# Editing a minibinder against a Paenibacillus porin

Target, a porin from Paenibacillus: MVATGAFAASSSTPTTGYGTLTGAISMNYNLGDFYLTTNVQKNNDNAYLTGKVEWQNKLGQTTGTGSAVPSQRGATSLFDFWTFFGGSLPHQAFGTHGVQGGNTHQSAAAFTFTNL

Starting binder: DEEEEEEELLEEIRELLMRLARELRRKFGGGVRFRMEVDSEDNMLDIRIELDVRGELITFYINPGIDGIRLQPLADRIRSMIRSVENQ

Predicted complex (target, then binder):
Amino acid sequence: MVATGAFAASSSTPTTGYGTLTGAISMNYNLGDFYLTTNVQKNNDNAYLTGKVEWQNKLGQTTGTGSAVPSQRGATSLFDFWTFFGGSLPHQAFGTHGVQGGNTHQSAAAFTFTNL
Amino acid sequence: DEEEEEEELLEEIRELLMRLARELRRKFGGGVRFRMEVDSEDNMLDIRIELDVRGELITFYINPGIDGIRLQPLADRIRSMIRSVENQ
């Protein structure tokens, strides 16, 4: 399922020790930019946050990816921002948001999607 | 309330960085991106900002100290950078 109501640009999931993990993505065609966020309410377990985006054209073909690098350990908020070069904007994007690598708490993930 | 004001200022800083990135893209014609990471623990903030302008990486580290967070100087600095880019 792509998205309830055509947009699932934000997604939250409970975690065992980080509070709520929230992921969000946003594509701004008027300004030609895109952002991704991954947030947890607390991080006392030295975990890192991840955010990965896959951009696609209308045919479902990947046109790019971003943000595979984990955050610093201990982070509670990760925000990545891209501007698109030239006039080529993606048609849709899939986001994957994670908290993992902690000393004691299980990893968790949330998934997002947005399109035109 | 101080926590709400802090969150508003962090949001303002994020928006200012987006404006800066857009101005840099407009002026230099290349891809611009940034990452902002925040570590908030016991009324302390550790903020890391990476700004990549056409392959040149600029990193800011903000460590507000033990007792508090002074985010207004950072916001003011980013506003100044935006004005500088606008004037070129």

All structures and outcomes here came from computed predictions, with no affinities measured.

## 1. M18V/V32I/R35N

M18V/V32I/R35N was computed to be strongly unfavorable, so the starting design remained the running best. Binder Arg35 had formed a salt bridge with target Asp80, rested against Leu78 and hydrogen bonded to the backbone of Val69 and Pro70. The shorter, neutral asparagine kept only a packing contact with Asp80. Since the binder's Val18 and Ile32 preserved their predecessors' contacts, R35N was the likeliest cause, although this mutant did not isolate it.

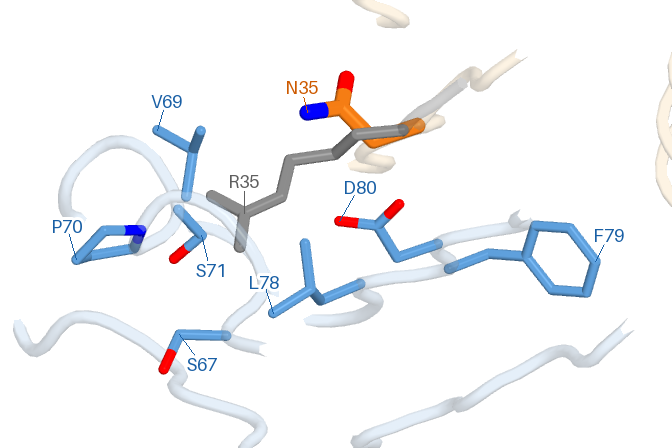
R35N near target Val69, Pro70 and Asp80, with the old side chain in gray, the new one in orange and target residues in blue. Only one of the repeated predictions is pictured each time, with dashes for its possible hydrogen bonds; a bond that most other predictions lack is treated as absent in the text.

## 2. R22M/R25Y/E41D

The prediction for R22M/R25Y/E41D was highly unfavorable, and the edits were dropped. Binder Arg22 had paired with target Asp33 and touched Leu31, whereas methionine lay against target Phe81. Binder Tyr25 reached target Phe85 but lacked the arginine's hydrogen bonds to the backbone of Leu31 and Gly32. Binder position 41 stayed peripheral. The added hydrophobic contact apparently could not make up for the lost polar interactions.

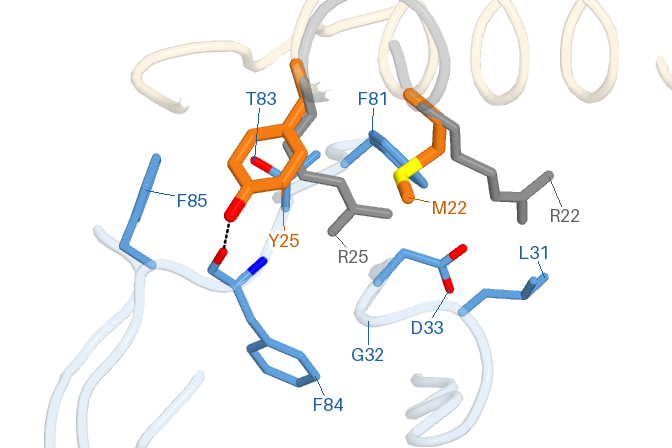
R25Y and R22M with target Leu31, Gly32, Asp33, Phe81 and Phe85.

## 3. R22Y/R33Q/V38F/R48N

R22Y/R33Q/V38F/R48N was computed to be very unfavorable and was discarded. The mutant could not be placed reliably on the target, leaving only the old contacts as clues. Binder Arg22 and Arg33 had formed salt bridges with target Asp33 and Asp80, respectively, while binder Val38 and Arg48 had touched target Ser77 and Gln72. Lost charge or added aromatic bulk could have been responsible.

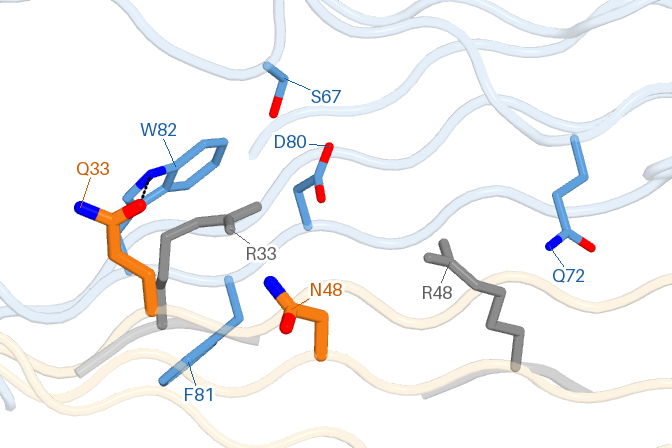
R33Q and R48N beside target Gln72, Asp80 and Trp82.

## 4. E37V

On its own, E37V came out unfavorable in the calculation and was not kept. Glu37, in the binder's first strand, had contacted target Ser71 and Leu78 and hydrogen bonded to the backbone of Gln72. Valine, whose side chain cannot hydrogen bond, retained only Ser71. Binder Asp39 and Arg48 also lost touch with target Gly74 and Gln72, suggesting a looser fit along that loop in this background.

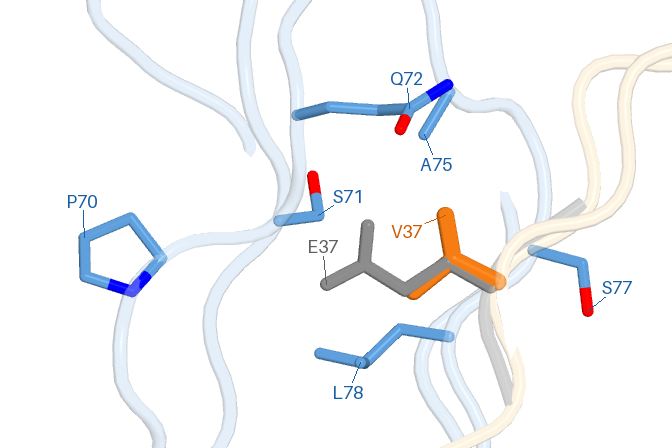
E37V with target Ser71, Gln72 and Leu78.

## 5. M36F

The single edit M36F was computed to be strongly unfavorable, so methionine stayed. Binder Met36 had paired with target Phe79 through backbone hydrogen bonding, and no dependable complex emerged for the mutant. Phenylalanine offers the same backbone groups, so that contact did not explain the result. A rigid ring may have fitted poorly where a flexible chain had been.

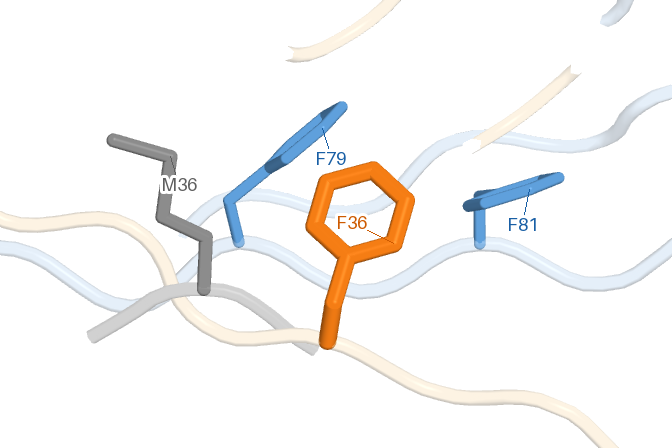
M36F next to target Phe79 and Phe81.

## 6. A21V/R35M/E37L/E41Q

A21V/R35M/E37L/E41Q gave a very unfavorable prediction and was set aside. Its position on the target was uncertain. Methionine could not reproduce binder Arg35's salt bridge to target Asp80, nor leucine binder Glu37's hydrogen bond to target Gln72. In the binder's first helix, enlarging Ala21 might also have crowded target Phe81, but these effects could not be separated.

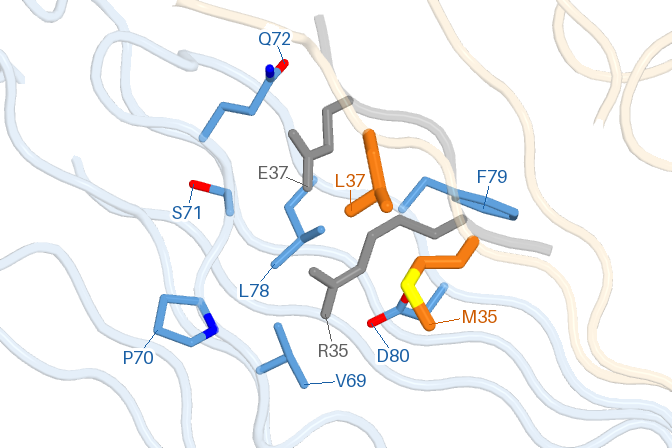
R35M and E37L laid onto the earlier design's pose, near target Val69, Pro70, Gln72 and Asp80.

## 7. R25L/M36V/R48H

Computed to be heavily unfavorable, R25L/M36V/R48H left the running best unchanged. No trustworthy bound arrangement was found. Leucine lacked the donors with which binder Arg25 had engaged the backbone of target Leu31 and Gly32, a plausible cost. The other edits altered binder strand residues that had met target Phe79 and Gln72, and either could have contributed.

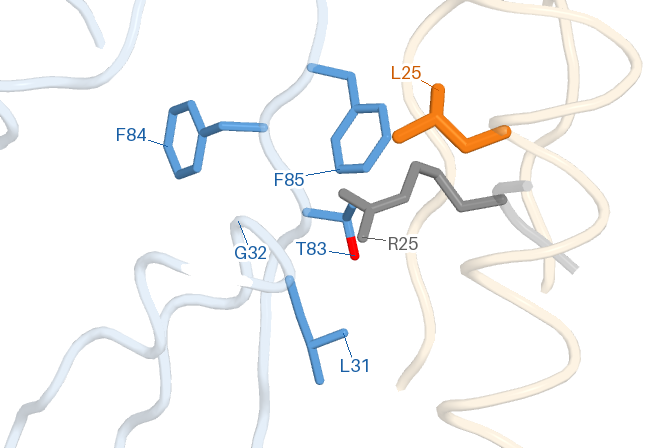
R25L with target Leu31, Gly32 and Thr83.

## 8. R33K

R33K was computed to be favorable, and this mutant became the running best. Arg33, in the binder's first strand, had leaned on target Trp82 and formed a salt bridge with Asp80. Lysine kept the tryptophan contact without the bridge, and binder Val38 lost its packing against target Ser77. These losses did not explain the gain, but they suggested that this bridge was dispensable, perhaps because binder Arg35 already paired with the same aspartate.

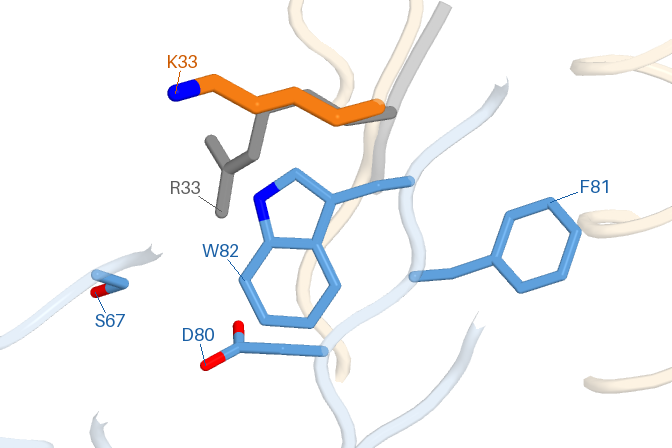
R33K beside target Asp80 and Trp82.

## 9. A21E/V32Y/V38L/S40N

Against the new running best, A21E/V32Y/V38L/S40N was computed to be strongly unfavorable and was dropped. The model could not settle on a placement. Replacing binder Ala21 put a charge where a methyl group had met target Phe81, probably a poor match. The other edits fell at the ends of the binder's pairing strand and might have disturbed its backbone hydrogen bonds to target Thr76, Ser77 and Thr83.

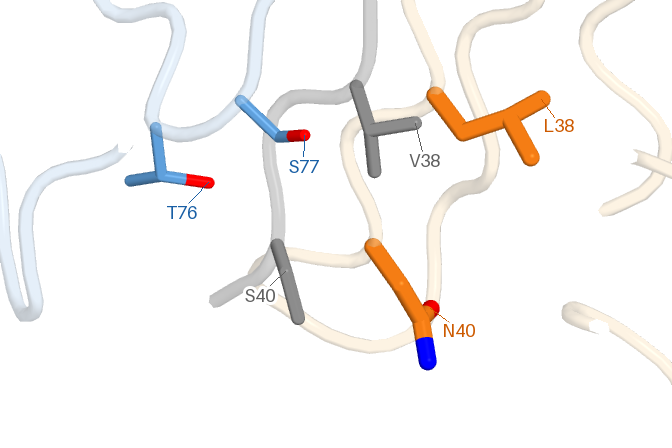
V38L and S40N superimposed on the earlier design's pose, with target Thr76 and Ser77.

## 10. E37V/D39S/P73R

The calculation for E37V/D39S/P73R was favorable, and all three edits joined R33K in the running best. Binder Val37 touched target Ser71 and Gln72 without the glutamate's hydrogen bond. Binder Ser39 only grazed the target loop, where aspartate had rested on Gly74. Elsewhere, binder Val38 regained its packing with target Ser77, while binder Ser40 lost its hydrogen bond to target Thr76.

Position 73, in the binder's second helix, made no stable target contact before or after. Since E37V alone had been unfavorable in the starting design, either its effect depended on context or the accompanying edits outweighed it.

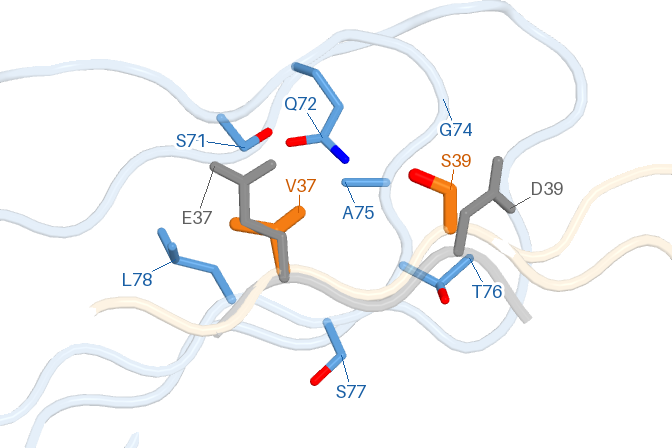
E37V and D39S along target Ser71, Gln72, Gly74 and Thr76.

## 11. R14K/M18K/F34Y/S39D

R14K/M18K/F34Y/S39D was rejected after a highly unfavorable prediction. Its bound geometry was unresolved. In the running best, binder Arg14, Met18 and Phe34 had together covered target Phe79 and Phe81. Bringing the charge of binder Lys18 or the hydroxyl of Tyr34 into that aromatic patch probably carried a desolvation cost, although no single edit could be blamed.

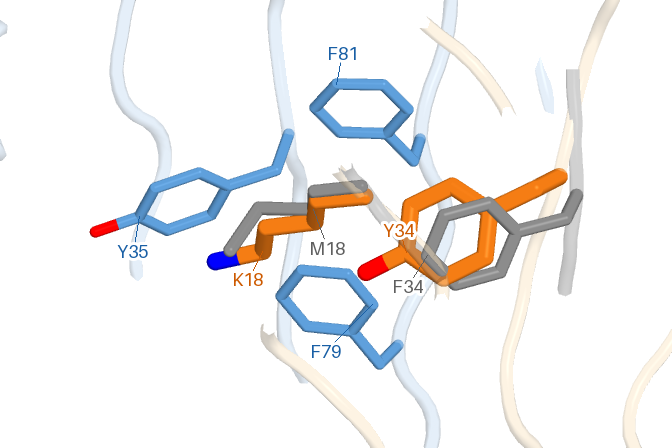
F34Y and M18K laid onto the earlier design's pose, near target Tyr35, Phe79 and Phe81.

## 12. R25K

R25K was computed to be about neutral, and the running best kept arginine. Binder Arg25 had hydrogen bonded to the backbone of target Leu31, Gly32 and Phe84. Lysine retained the Leu31 bond and the packing against target Thr83. A long, positive donor therefore seemed sufficient here, consistent with the poor showing of the mutants carrying tyrosine or leucine.

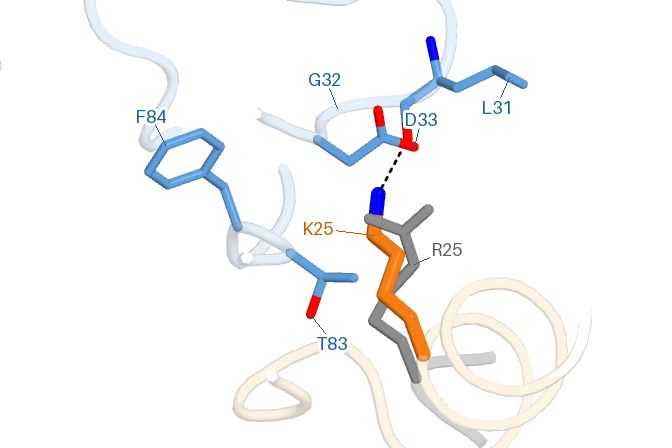
R25K with target Leu31, Gly32, Thr83 and Phe84.

## 13. R22Y/K33E/S39V/S40G

For R22Y/K33E/S39V/S40G, the computed effect was very unfavorable, and nothing was carried forward. No reliable complex was available to inspect. Losing binder Arg22 removed the partner of target Asp33, while binder Glu33 would have brought a negative charge near target Asp80. Both plausibly worsened the charge match, and glycine may have loosened the binder's loop.

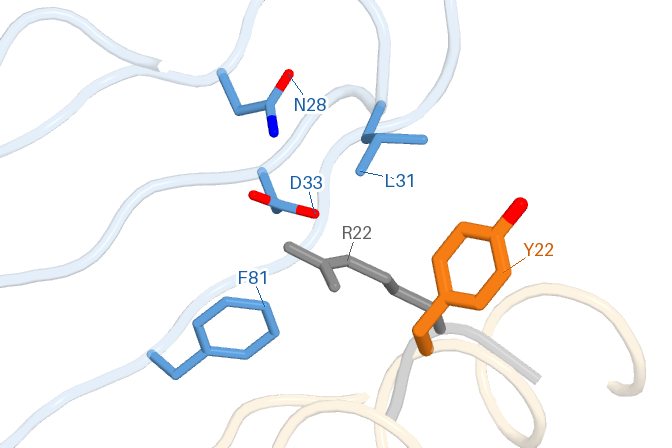
R22Y overlaid on the earlier design's pose, beside target Leu31, Asp33 and Phe81.

## 14. D1S/L51A/D52P/F60M

D1S/L51A/D52P/F60M was computed to be favorable and became the running best. These positions, at the binder's N terminus and in its second and third strands, had no persistent target contact before or after. New contacts appeared elsewhere: binder Ser40 met target Thr76, binder Asp46 met target Gln72, and binder Glu41 hydrogen bonded to the backbone of target Asn44. The edits may have adjusted how the fold presented its interface, but which of them mattered was unclear.

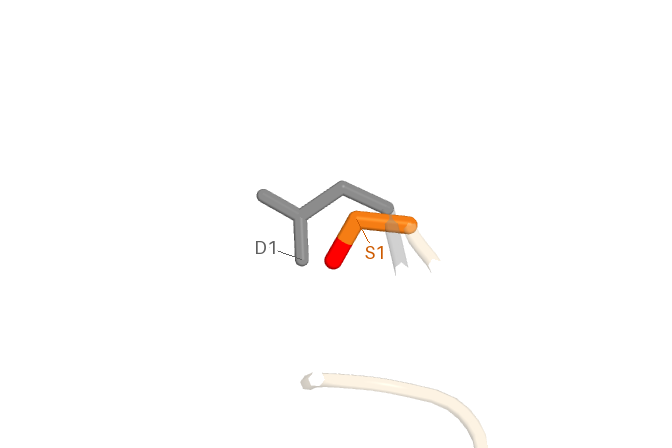
D1S on the binder, with no target residue near enough to be drawn.

## 15. R35N

By itself, R35N was computed to be strongly unfavorable, so arginine was retained. The mutant no longer had a well-defined placement. Asparagine presumably lacked the reach and charge to span the target's Val69 and Pro70 backbone and its Asp80 side chain, as binder Arg35 had. This isolated edit supported the suspicion raised by the first mutant.

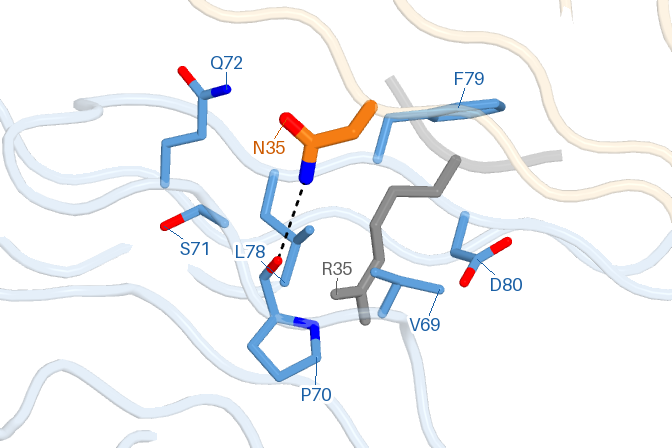
R35N among target Val69, Pro70, Leu78 and Asp80.

## 16. R14P/R22Q/R25K

R14P/R22Q/R25K drew a heavily unfavorable prediction and was not adopted. Its contacts could not be assigned with confidence. Proline may have distorted the binder helix where Arg14 had lain against target Phe79, and binder Gln22 could not form a salt bridge with target Asp33. R25K alone had been about neutral, making the other edits the likelier causes.

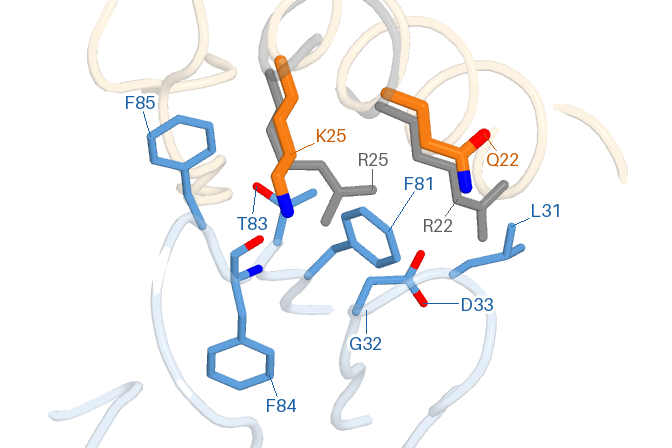
R25K and R22Q laid onto the earlier design's pose, with target Leu31, Gly32, Asp33 and Thr83.

## The resulting design and what the predictions favor

The overall best carried D1S/R33K/E37V/D39S/L51A/D52P/F60M/P73R. It was computed to be far more favorable than the start, and its interface was modelled with confidence.

Final binder: SEEEEEEELLEEIRELLMRLARELRRKFGGGVKFRMVVSSEDNMLDIRIEAPVRGELITMYINPGIDGIRLQRLADRIRSMIRSVENQ

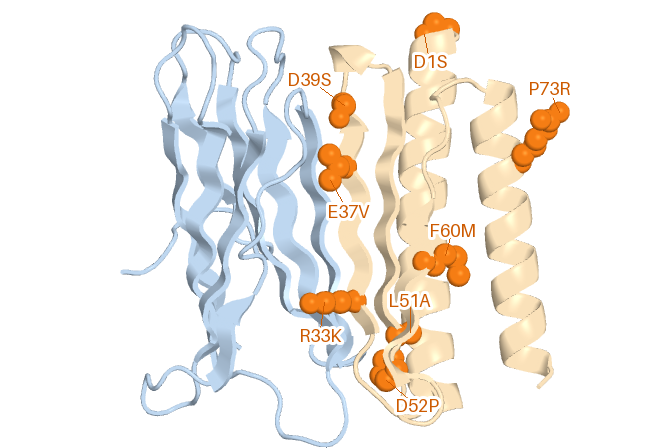
The whole final complex, with the target in pale blue, the binder in pale orange and side chains that differ from the start as orange spheres.

The predictions favor a binder strand whose Val32, Phe34, Met36 and Val38 pair backbone to backbone with the target strand spanning Thr76 to Thr83. Single edits gave the clearest support for arginine at binder position 35, reaching target Asp80 and the nearby loop, for methionine over phenylalanine at 36, and for lysine over arginine at 33, against target Trp82. Binder position 25 accepted either arginine or lysine as a donor to the target backbone.

Combined edits suggested, less firmly, keeping binder Arg22 opposite target Asp33, and covering target Phe79 and Phe81 with the binder's Arg14 and its nonpolar Met18, Ala21 and Phe34. The predictions argue against shortening binder Arg35, adding polar groups to that nonpolar cluster, crowding the pairing strand, placing an acid near target Asp80 or putting proline in the contacting helix.